# Designing an antibody against ribosomal protein bS20

The target is bacterial small ribosomal subunit protein bS20: MANHASAIKRHKQSEKRRERNTSVKSTVRTAVKKVKDAVAAGKADEAKTSLSNAVSELGKAASKGVIHRNNASRKAARLSKLVNEKAK

The starting antibody Fv, numbered sequentially along each chain, is: VH: EVQLVESGGGLVRPGRSLRLSCTVSGFTFSDYEMSWVRQAPGKGLEWISFIETTALGGTKEYAASVKGRFTISRDDSKNIAYLQMNSLKTEDTAVYYCTRVNGDISPSFLFDVMDVWGQGTTVTVSS VL: DIQMTQSPSSLSASVGDRVTITCRTSQDVGTYVAWYQQKPGKAPKLLIFDGSTLQTGVPSRFSGSGSGTVFTLTISSLQPEDFAAYYCQQEYNDRYTFGQGTRLEIK

The two are predicted to dock like this:
Amino acid sequence: MANHASAIKRHKQSEKRRERNTSVKSTVRTAVKKVKDAVAAGKADEAKTSLSNAVSELGKAASKGVIHRNNASRKAARLSKLVNEKAK
Amino acid sequence: EVQLVESGGGLVRPGRSLRLSCTVSGFTFSDYEMSWVRQAPGKGLEWISFIETTALGGTKEYAASVKGRFTISRDDSKNIAYLQMNSLKTEDTAVYYCTRVNGDISPSFLFDVMDVWGQGTTVTVSS
Amino acid sequence: DIQMTQSPSSLSASVGDRVTITCRTSQDVGTYVAWYQQKPGKAPKLLIFDGSTLQTGVPSRFSGSGSGTVFTLTISSLQPEDFAAYYCQQEYNDRYTFGQGTRLEIK
């Protein structure tokens, strides 16, 4: 068990990471919602543009360790499949 | 209704091979990743293998305990996932569950969960 | 692989008790932890995902919390049907490792 001062420092650093990770997750969630909304509205050009942005945000989240690289790749591929199927 | 039914379990001697099948119904199999999880008698759950959808490349992952000996595969035209188990050891004795991995369960789709499980098939490896 | 360590390994509790099971991860997994319940002789059942989101049909006495490396499952008022094993699992990567399990005995 860490001493009292070390435990306080570790707790503060953990809270900072949670806040940053929540912001990154929210950014990804917003980007994904934009893609899904554009697909539902039948706006193919907007869906493709939004997809490019969502894939970029997933990549950034992986670089920051918020989501694992393999998970990010799988999510990007699933989102791309959604856009491609609805464009037909 | 969504169903996963495992089959192919049985009693085998160490060093032998066995192939498990997971027959699915009630959903579009080709849209889902699949996994195998095993449980030795009186023990906990151990994830052992994962397979991506064929459309996304069919990538496979294995736990270290089975890598090189077990092979996961799928046949989307038959709605069956497979686990080929070679060079079986007594420590492979377990109930084997197939699971559906669902990545669309959350609005953000950032989470993959094993939301549907089969009832399991028992593999006993003993001399 | 990401190691998942549950505590306690087993516990006994009375109907109506509040029970907490802890899962510690060997690395930061964000909120990407799921909890499963397994009754004797049955396949596991998903209870909670994303650390705290309740699966449809799961009683509200179950709750999950945590992020990073420490996660908890809480049953706020234990019922006889909650006699089961409980497992945490990381959803962070494609290697879905489980905790070793916690056996909950109602007594």
């Amino acid at each position: 068990m860490a001493n009292h001062a070390s435990a306080i420092k570790r707790h503060k650093q953990s809270e900072k990471r949670r806040e940053r990770n929540t912001s990154v997750k929210s950014t990804v969630r917003t980007a994904v919602k934009k893609v899904k909304d554009a697909v539902a509205a039948g706006k193919a050009d907007e869906a493709k543009t939004s997809l490019s942005n969502a894939v970029s945000e997933l990549g950034k989240a992986a670089s920051k360790g918020v989501i694992h690289r393999n998970n990010a790749s799988r999510k990007a591929a699933r989102l791309s499949k959604l856009v491609n199927e609805k464009a037909k | 209704e969504v169903q996963l039914v495992e089959s192919g379990g049985g009693l085998v001697r160490p060093g032998r091979s066995l192939r498990l099948s997971c027959t699915v119904s009630g959903f579009t199999f080709s849209d889902y990743e699949m996994s195998w999880v095993r449980q030795a008698p009186g023990k906990g759950l151990e994830w052992i293998s994962f397979i991506e959808t064929t459309a996304l490349g069919g990538t496979k992952e294995y736990a270290a305990s089975v890598k090189g000996r077990f092979t996961i595969s799928r046949d989307d035209s038959k709605n069956i996932a497979y686990l080929q188990m070679n060079s079986l050891k007594t420590e492979d004795t377990a109930v084997y569950y197939c699971t559906r991995v669902n990545g669309d369960i959350s609005p953000s789709f950032l989470f993959d969960v094993m939301d549907v499980w089969g009832q399991g098939t028992t593999v006993t490896v003993s001399s | 692989d990401i190691q998942m360590t549950q505590s306690p390994s087993s516990l006994s509790a009375s109907v109506g008790d509040r029970v907490t099971i802890t899962c510690r991860t060997s690395q930061d997994v964000g909120t990407y932890v799921a909890w499963y319940q397994q009754k004797p002789g049955k396949a596991p059942k998903l209870l909670i995902f994303d650390g705290s989101t309740l699966q449809t049909g799961v009683p509200s006495r179950f709750s999950g919390s945590g992020s990073g490396t420490v996660f908890t499952l809480t049953i706020s008022s234990l019922q006889p049907e909650d006699f089961a094993a409980y497992y945490c699992q990381q959803e962070y990567n494609d290697r879905y490792t489980f905790g070793q399990g916690t056996r909950l005995e109602i007594k």

All structures here are computed, and every verdict on binding is a prediction from a modeled interface, not a measurement.

## Trial 1

What does heavy-chain F111S, in CDR-H3, do to the starting design?

It is predicted to boost binding, and the edited design becomes the reference. The phenylalanine only grazes target K25 and K75, and serine still brushes K75. Heavy-chain D104 gains packing against target R78, while heavy-chain F109 loses its packing against K75. Removing an underused ring may let the loop settle differently.

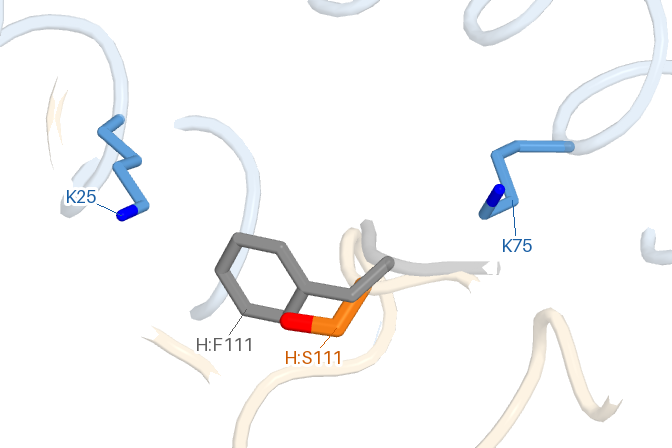
Heavy-chain F111S beside target K25 and K75, with the old side chain gray, the new one orange and target residues blue. In every panel, a dashed line is a polar contact in that particular model; a bond that most other predictions lack is treated as absent in the text.

## Trial 2

How does light-chain T31D, in CDR-L1, compare with the reference?

It is predicted to be tolerated, ranking about level, and is not kept. A hydrogen bond to target K25 becomes a salt bridge. Acid suits lysine, but other contacts come and go, including a lost grip of heavy-chain F109 on target V32, which may offset any gain.

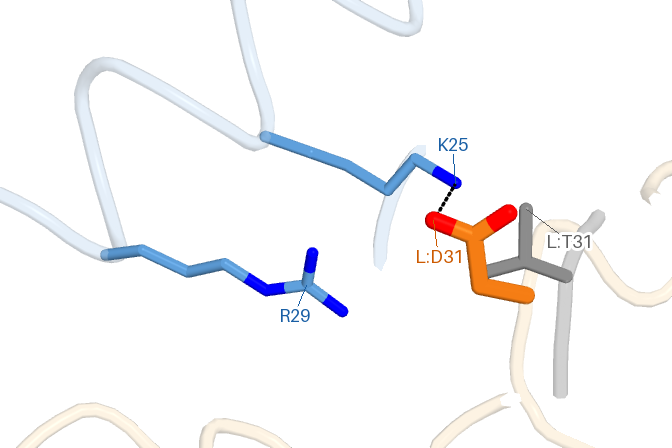
Light-chain T31D with target K25 and R29.

## Trial 3

What happens with heavy-chain G103P + light-chain D94P, one in each CDR3?

The pair ranks far lower and is dropped. In the reference, G103 lies lightly against target K75 and R78, and D94 forms a salt bridge with target R74. The variant cannot be placed reliably on the target. Proline restricts both backbones and removes D94's charge, but neither edit can be blamed individually.

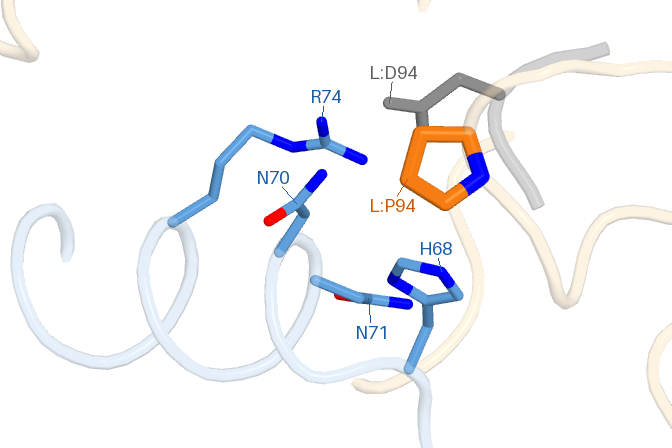
Light-chain D94P with target H68, N70, N71 and R74.

## Trial 4

How does light-chain N93S, in CDR-L3, fare?

It is expected to hurt binding, so N93 stays. Asparagine rests against H68 in a target loop, whereas serine makes no consistent contact. The shorter side chain probably cannot reach the histidine.

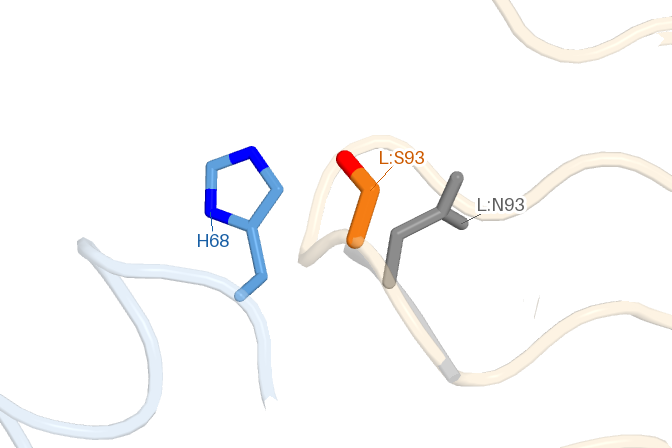
Light-chain N93S with target H68.

## Trial 5

What follows from heavy-chain D104E, in CDR-H3?

The variant scores below the reference and is set aside. Aspartate forms a salt bridge with target K36 while packing against target R78. Glutamate keeps that packing but pairs its charge with R78 instead. The shorter acid seems better placed to link the two helical sites.

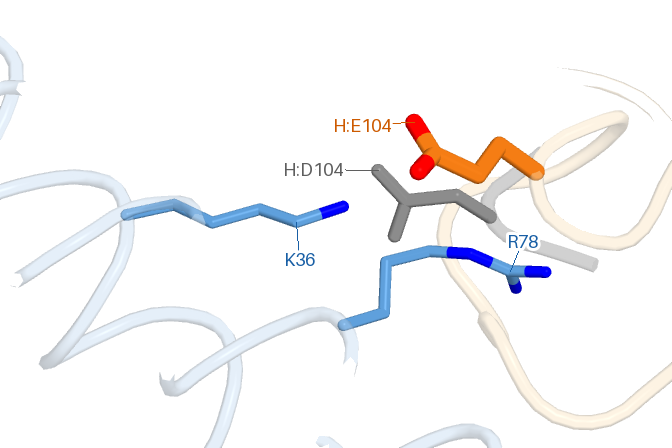
Heavy-chain D104E with target K36 and R78.

## Trial 6

What is the effect of light-chain N93Y?

It is predicted to diminish binding and is not kept. Tyrosine packs against target H68 as asparagine does, but contacts shift elsewhere, and heavy-chain D104 loses its salt bridge to target K36. Since serine also ranks lower, a mid-sized side chain may fit best.

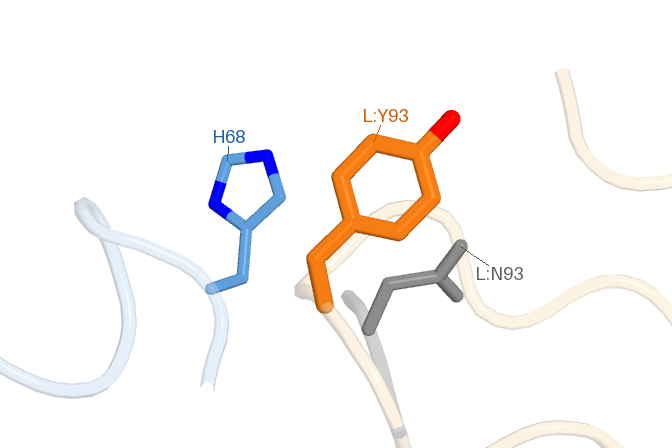
Light-chain N93Y with target H68.

## Trial 7

Where does heavy-chain S108R, in CDR-H3, rank?

It ranks lower, and the reference stands. S108 makes a backbone hydrogen bond with target R29. Arginine packs against R29 instead, bringing two positive charges together, so repulsion is a likely cause.

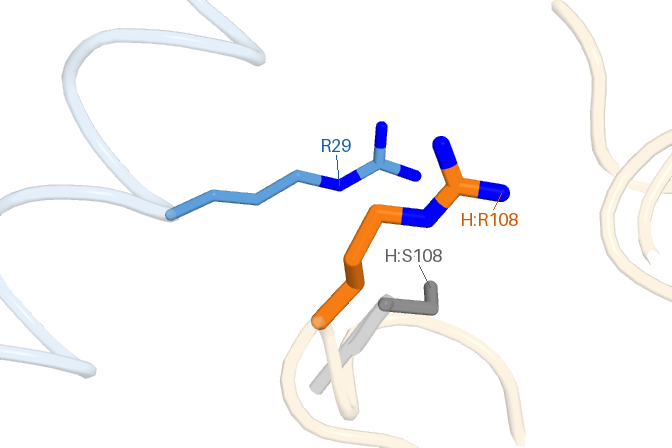
Heavy-chain S108R with target R29.

## Trial 8

What comes of heavy-chain F50T, in CDR-H2?

The edit is predicted to be damaging and is dropped. Phenylalanine just reaches target R74, while threonine has no lasting target contact. So light a touch explains little, though the ring may also support neighboring binder residues.

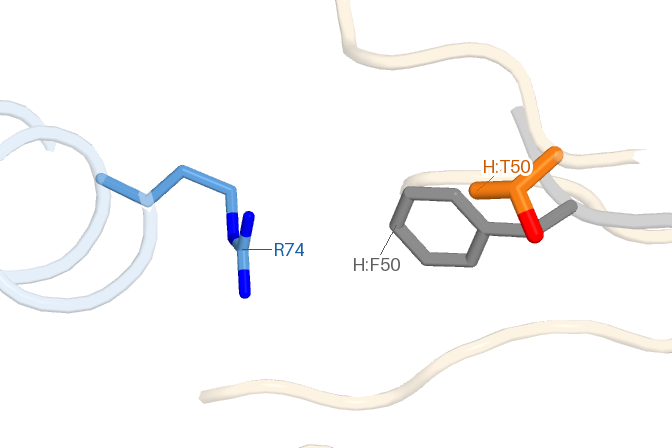
Heavy-chain F50T with target R74.

## Trial 9

How does the design respond to heavy-chain I105L, in CDR-H3?

It scores below the reference, so I105 stays. Neither residue contacts the target consistently, yet neighboring heavy-chain D104 loses its salt bridge to target K36, and light-chain Y32 leaves target I67. Isoleucine's branching near the backbone may help shape the loop.

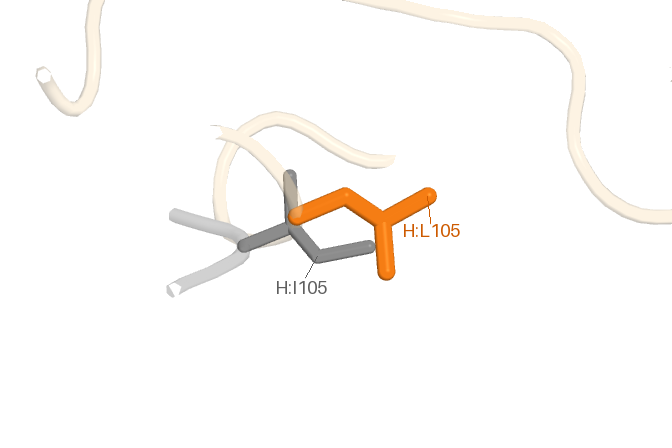
Heavy-chain I105L, with no target residue close enough to draw.

## Trial 10

What do heavy-chain A55S + L56A, both in CDR-H2, do together?

They rank far higher, and this design becomes the reference, with F111S retained. A55 has no regular contact, while S55 grazes target A77 and K81. L56 packs against target R74 and A77, and A56 against R74 alone. Heavy-chain F50 now packs against R74 too, and heavy-chain L110 against target I67. Less bulk may let the loop sit closer to the helix, but the two edits' contributions cannot be separated.

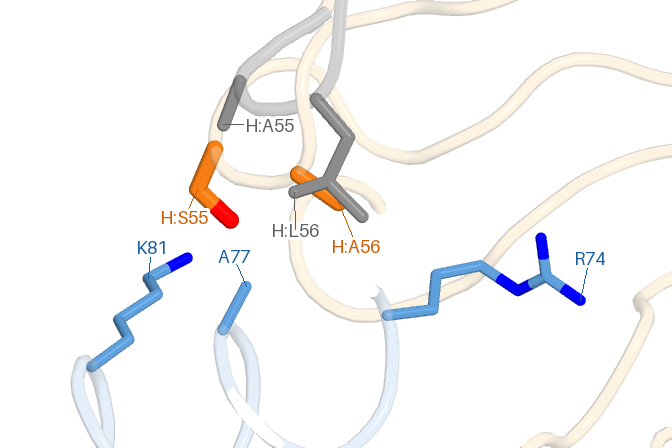
Heavy-chain A55S + L56A with target R74, A77 and K81.

## Trial 11

How does heavy-chain F109Y, in CDR-H3, compare with the new reference?

It is expected to hurt binding and is not kept. Phenylalanine packs against target V32 and K36. Tyrosine gives up both contacts and makes a backbone hydrogen bond with target K75. Its hydroxyl may be a poor match for the nonpolar surface formed by valine and the lysine's carbon chain.

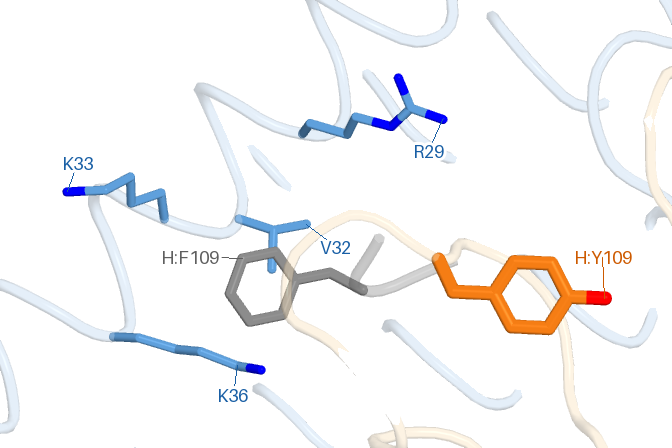
Heavy-chain F109Y with target R29, V32, K33 and K36.

## Trial 12

What results from heavy-chain I105L + light-chain G30S?

The pair scores far below the reference and is discarded. Heavy-chain position 105 still lacks a consistent contact, while in CDR-L1 serine brushes target K25 and V66, where glycine has no regular partner. Heavy-chain F50, G103 and D104 lose contacts with target R74, K75 and R78, respectively. This trial alone cannot say which edit is responsible.

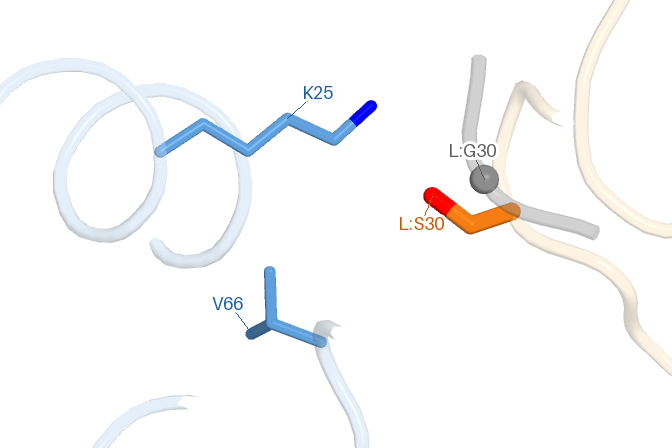
Light-chain G30S with target K25 and V66.

## Trial 13

How do heavy-chain S108R + light-chain D50S fare?

They rank far lower, and neither is kept. In the reference, S108 hydrogen-bonds through the backbone to target R29, and D50, in CDR-L2, forms salt bridges with target K25 and R29. The variant has no dependable modeled position on the target. Adding a positive charge and removing a negative one beside R29 probably both count against it, although D50S is not tested alone.

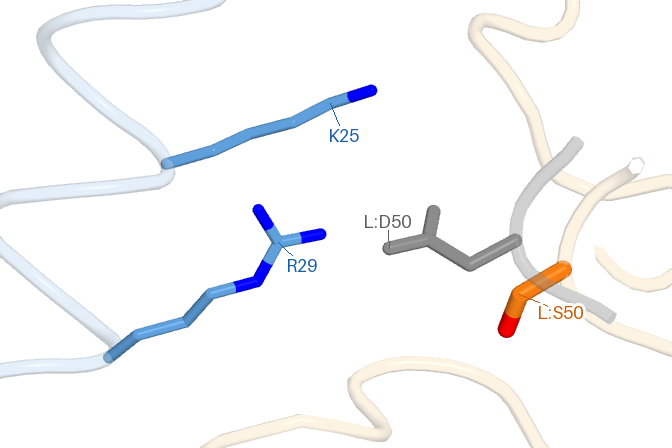
Light-chain D50S with target K25 and R29.

## Trial 14

What is the effect of heavy-chain T53I, in CDR-H2?

It is predicted to be neutral, and the reference is unchanged. Neither side chain engages the target consistently, which may explain why a nonpolar replacement is tolerated. Heavy-chain F50 loses its packing against target R74 without a clear cost.

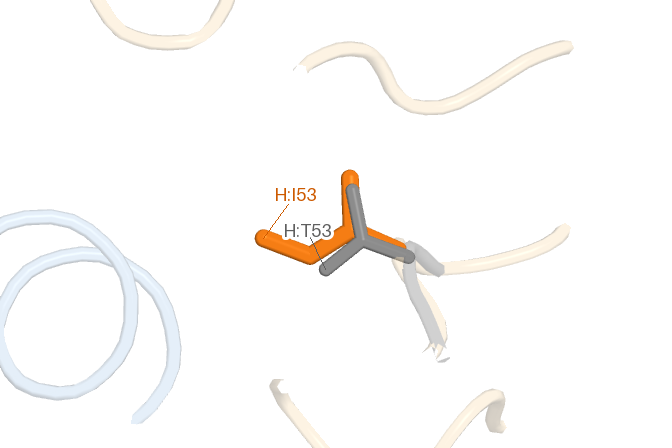
Heavy-chain T53I, with no target residue close enough to draw.

## Trial 15

What does heavy-chain I105L do alone on the current reference?

It scores far below the reference and is dropped. Again neither residue holds a target contact, but heavy-chain D31 and D104 lose contacts with target R78, and heavy-chain S108 loses its bond to target R29. Heavy-chain F109 gains packing against target K75, R78 and L79, suggesting a rearranged loop. I105L could therefore account for the drop in trial 12 without G30S.

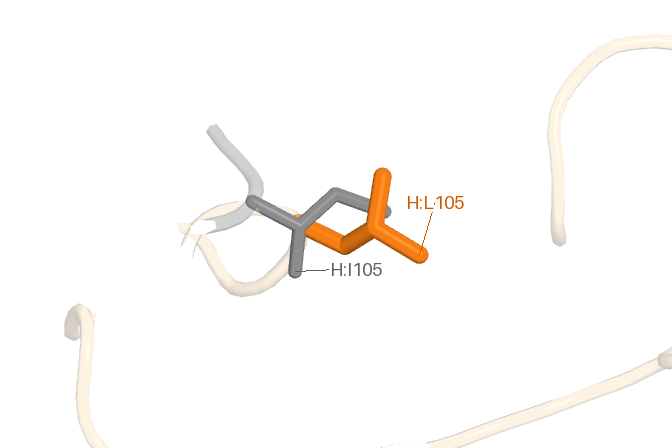
Heavy-chain I105L, shown without target residues because none is close enough.

## What this target wants from a binder

The best design comes from trial 10 and carries heavy-chain A55S + L56A + F111S: VH: EVQLVESGGGLVRPGRSLRLSCTVSGFTFSDYEMSWVRQAPGKGLEWISFIETTSAGGTKEYAASVKGRFTISRDDSKNIAYLQMNSLKTEDTAVYYCTRVNGDISPSFLSDVMDVWGQGTTVTVSS VL: DIQMTQSPSSLSASVGDRVTITCRTSQDVGTYVAWYQQKPGKAPKLLIFDGSTLQTGVPSRFSGSGSGTVFTLTISSLQPEDFAAYYCQQEYNDRYTFGQGTRLEIK

It ranks far higher than the start, and its interface is predicted with moderate confidence.

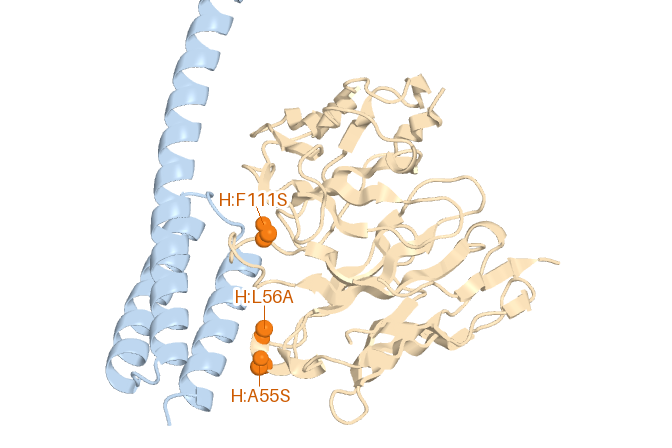
The final complex, with the target pale blue, the binder pale orange and the changed side chains as orange spheres.

The predictions favor acids facing this basic, largely helical surface. Target R74 is a hub, pairing with heavy-chain E33, E52 and D112 and light-chain D94. Heavy-chain D31, E33, D104 and D112 pair with target K81, R78, K36 and K75, respectively, and light-chain D50 with target K25 and R29. Exact placement appears to matter: aspartate outranks glutamate at heavy-chain 104, and an extra acid at light-chain 31 adds no clear benefit.

Among these charges, the models favor nonpolar packing, with heavy-chain F109 against target V32 and K36, and heavy-chain L110 against target K25, V28 and I67. They prefer asparagine at light-chain 93 beside target H68, phenylalanine at heavy-chain 50, and isoleucine at heavy-chain 105 despite its lack of direct contact. Small residues are favored at heavy-chain 111 and, as a pair, at 55 and 56.

The predictions argue against arginine facing target R29, especially with the nearby acid removed, against a hydroxyl on heavy-chain F109, and against the paired prolines at heavy-chain 103 and light-chain 94.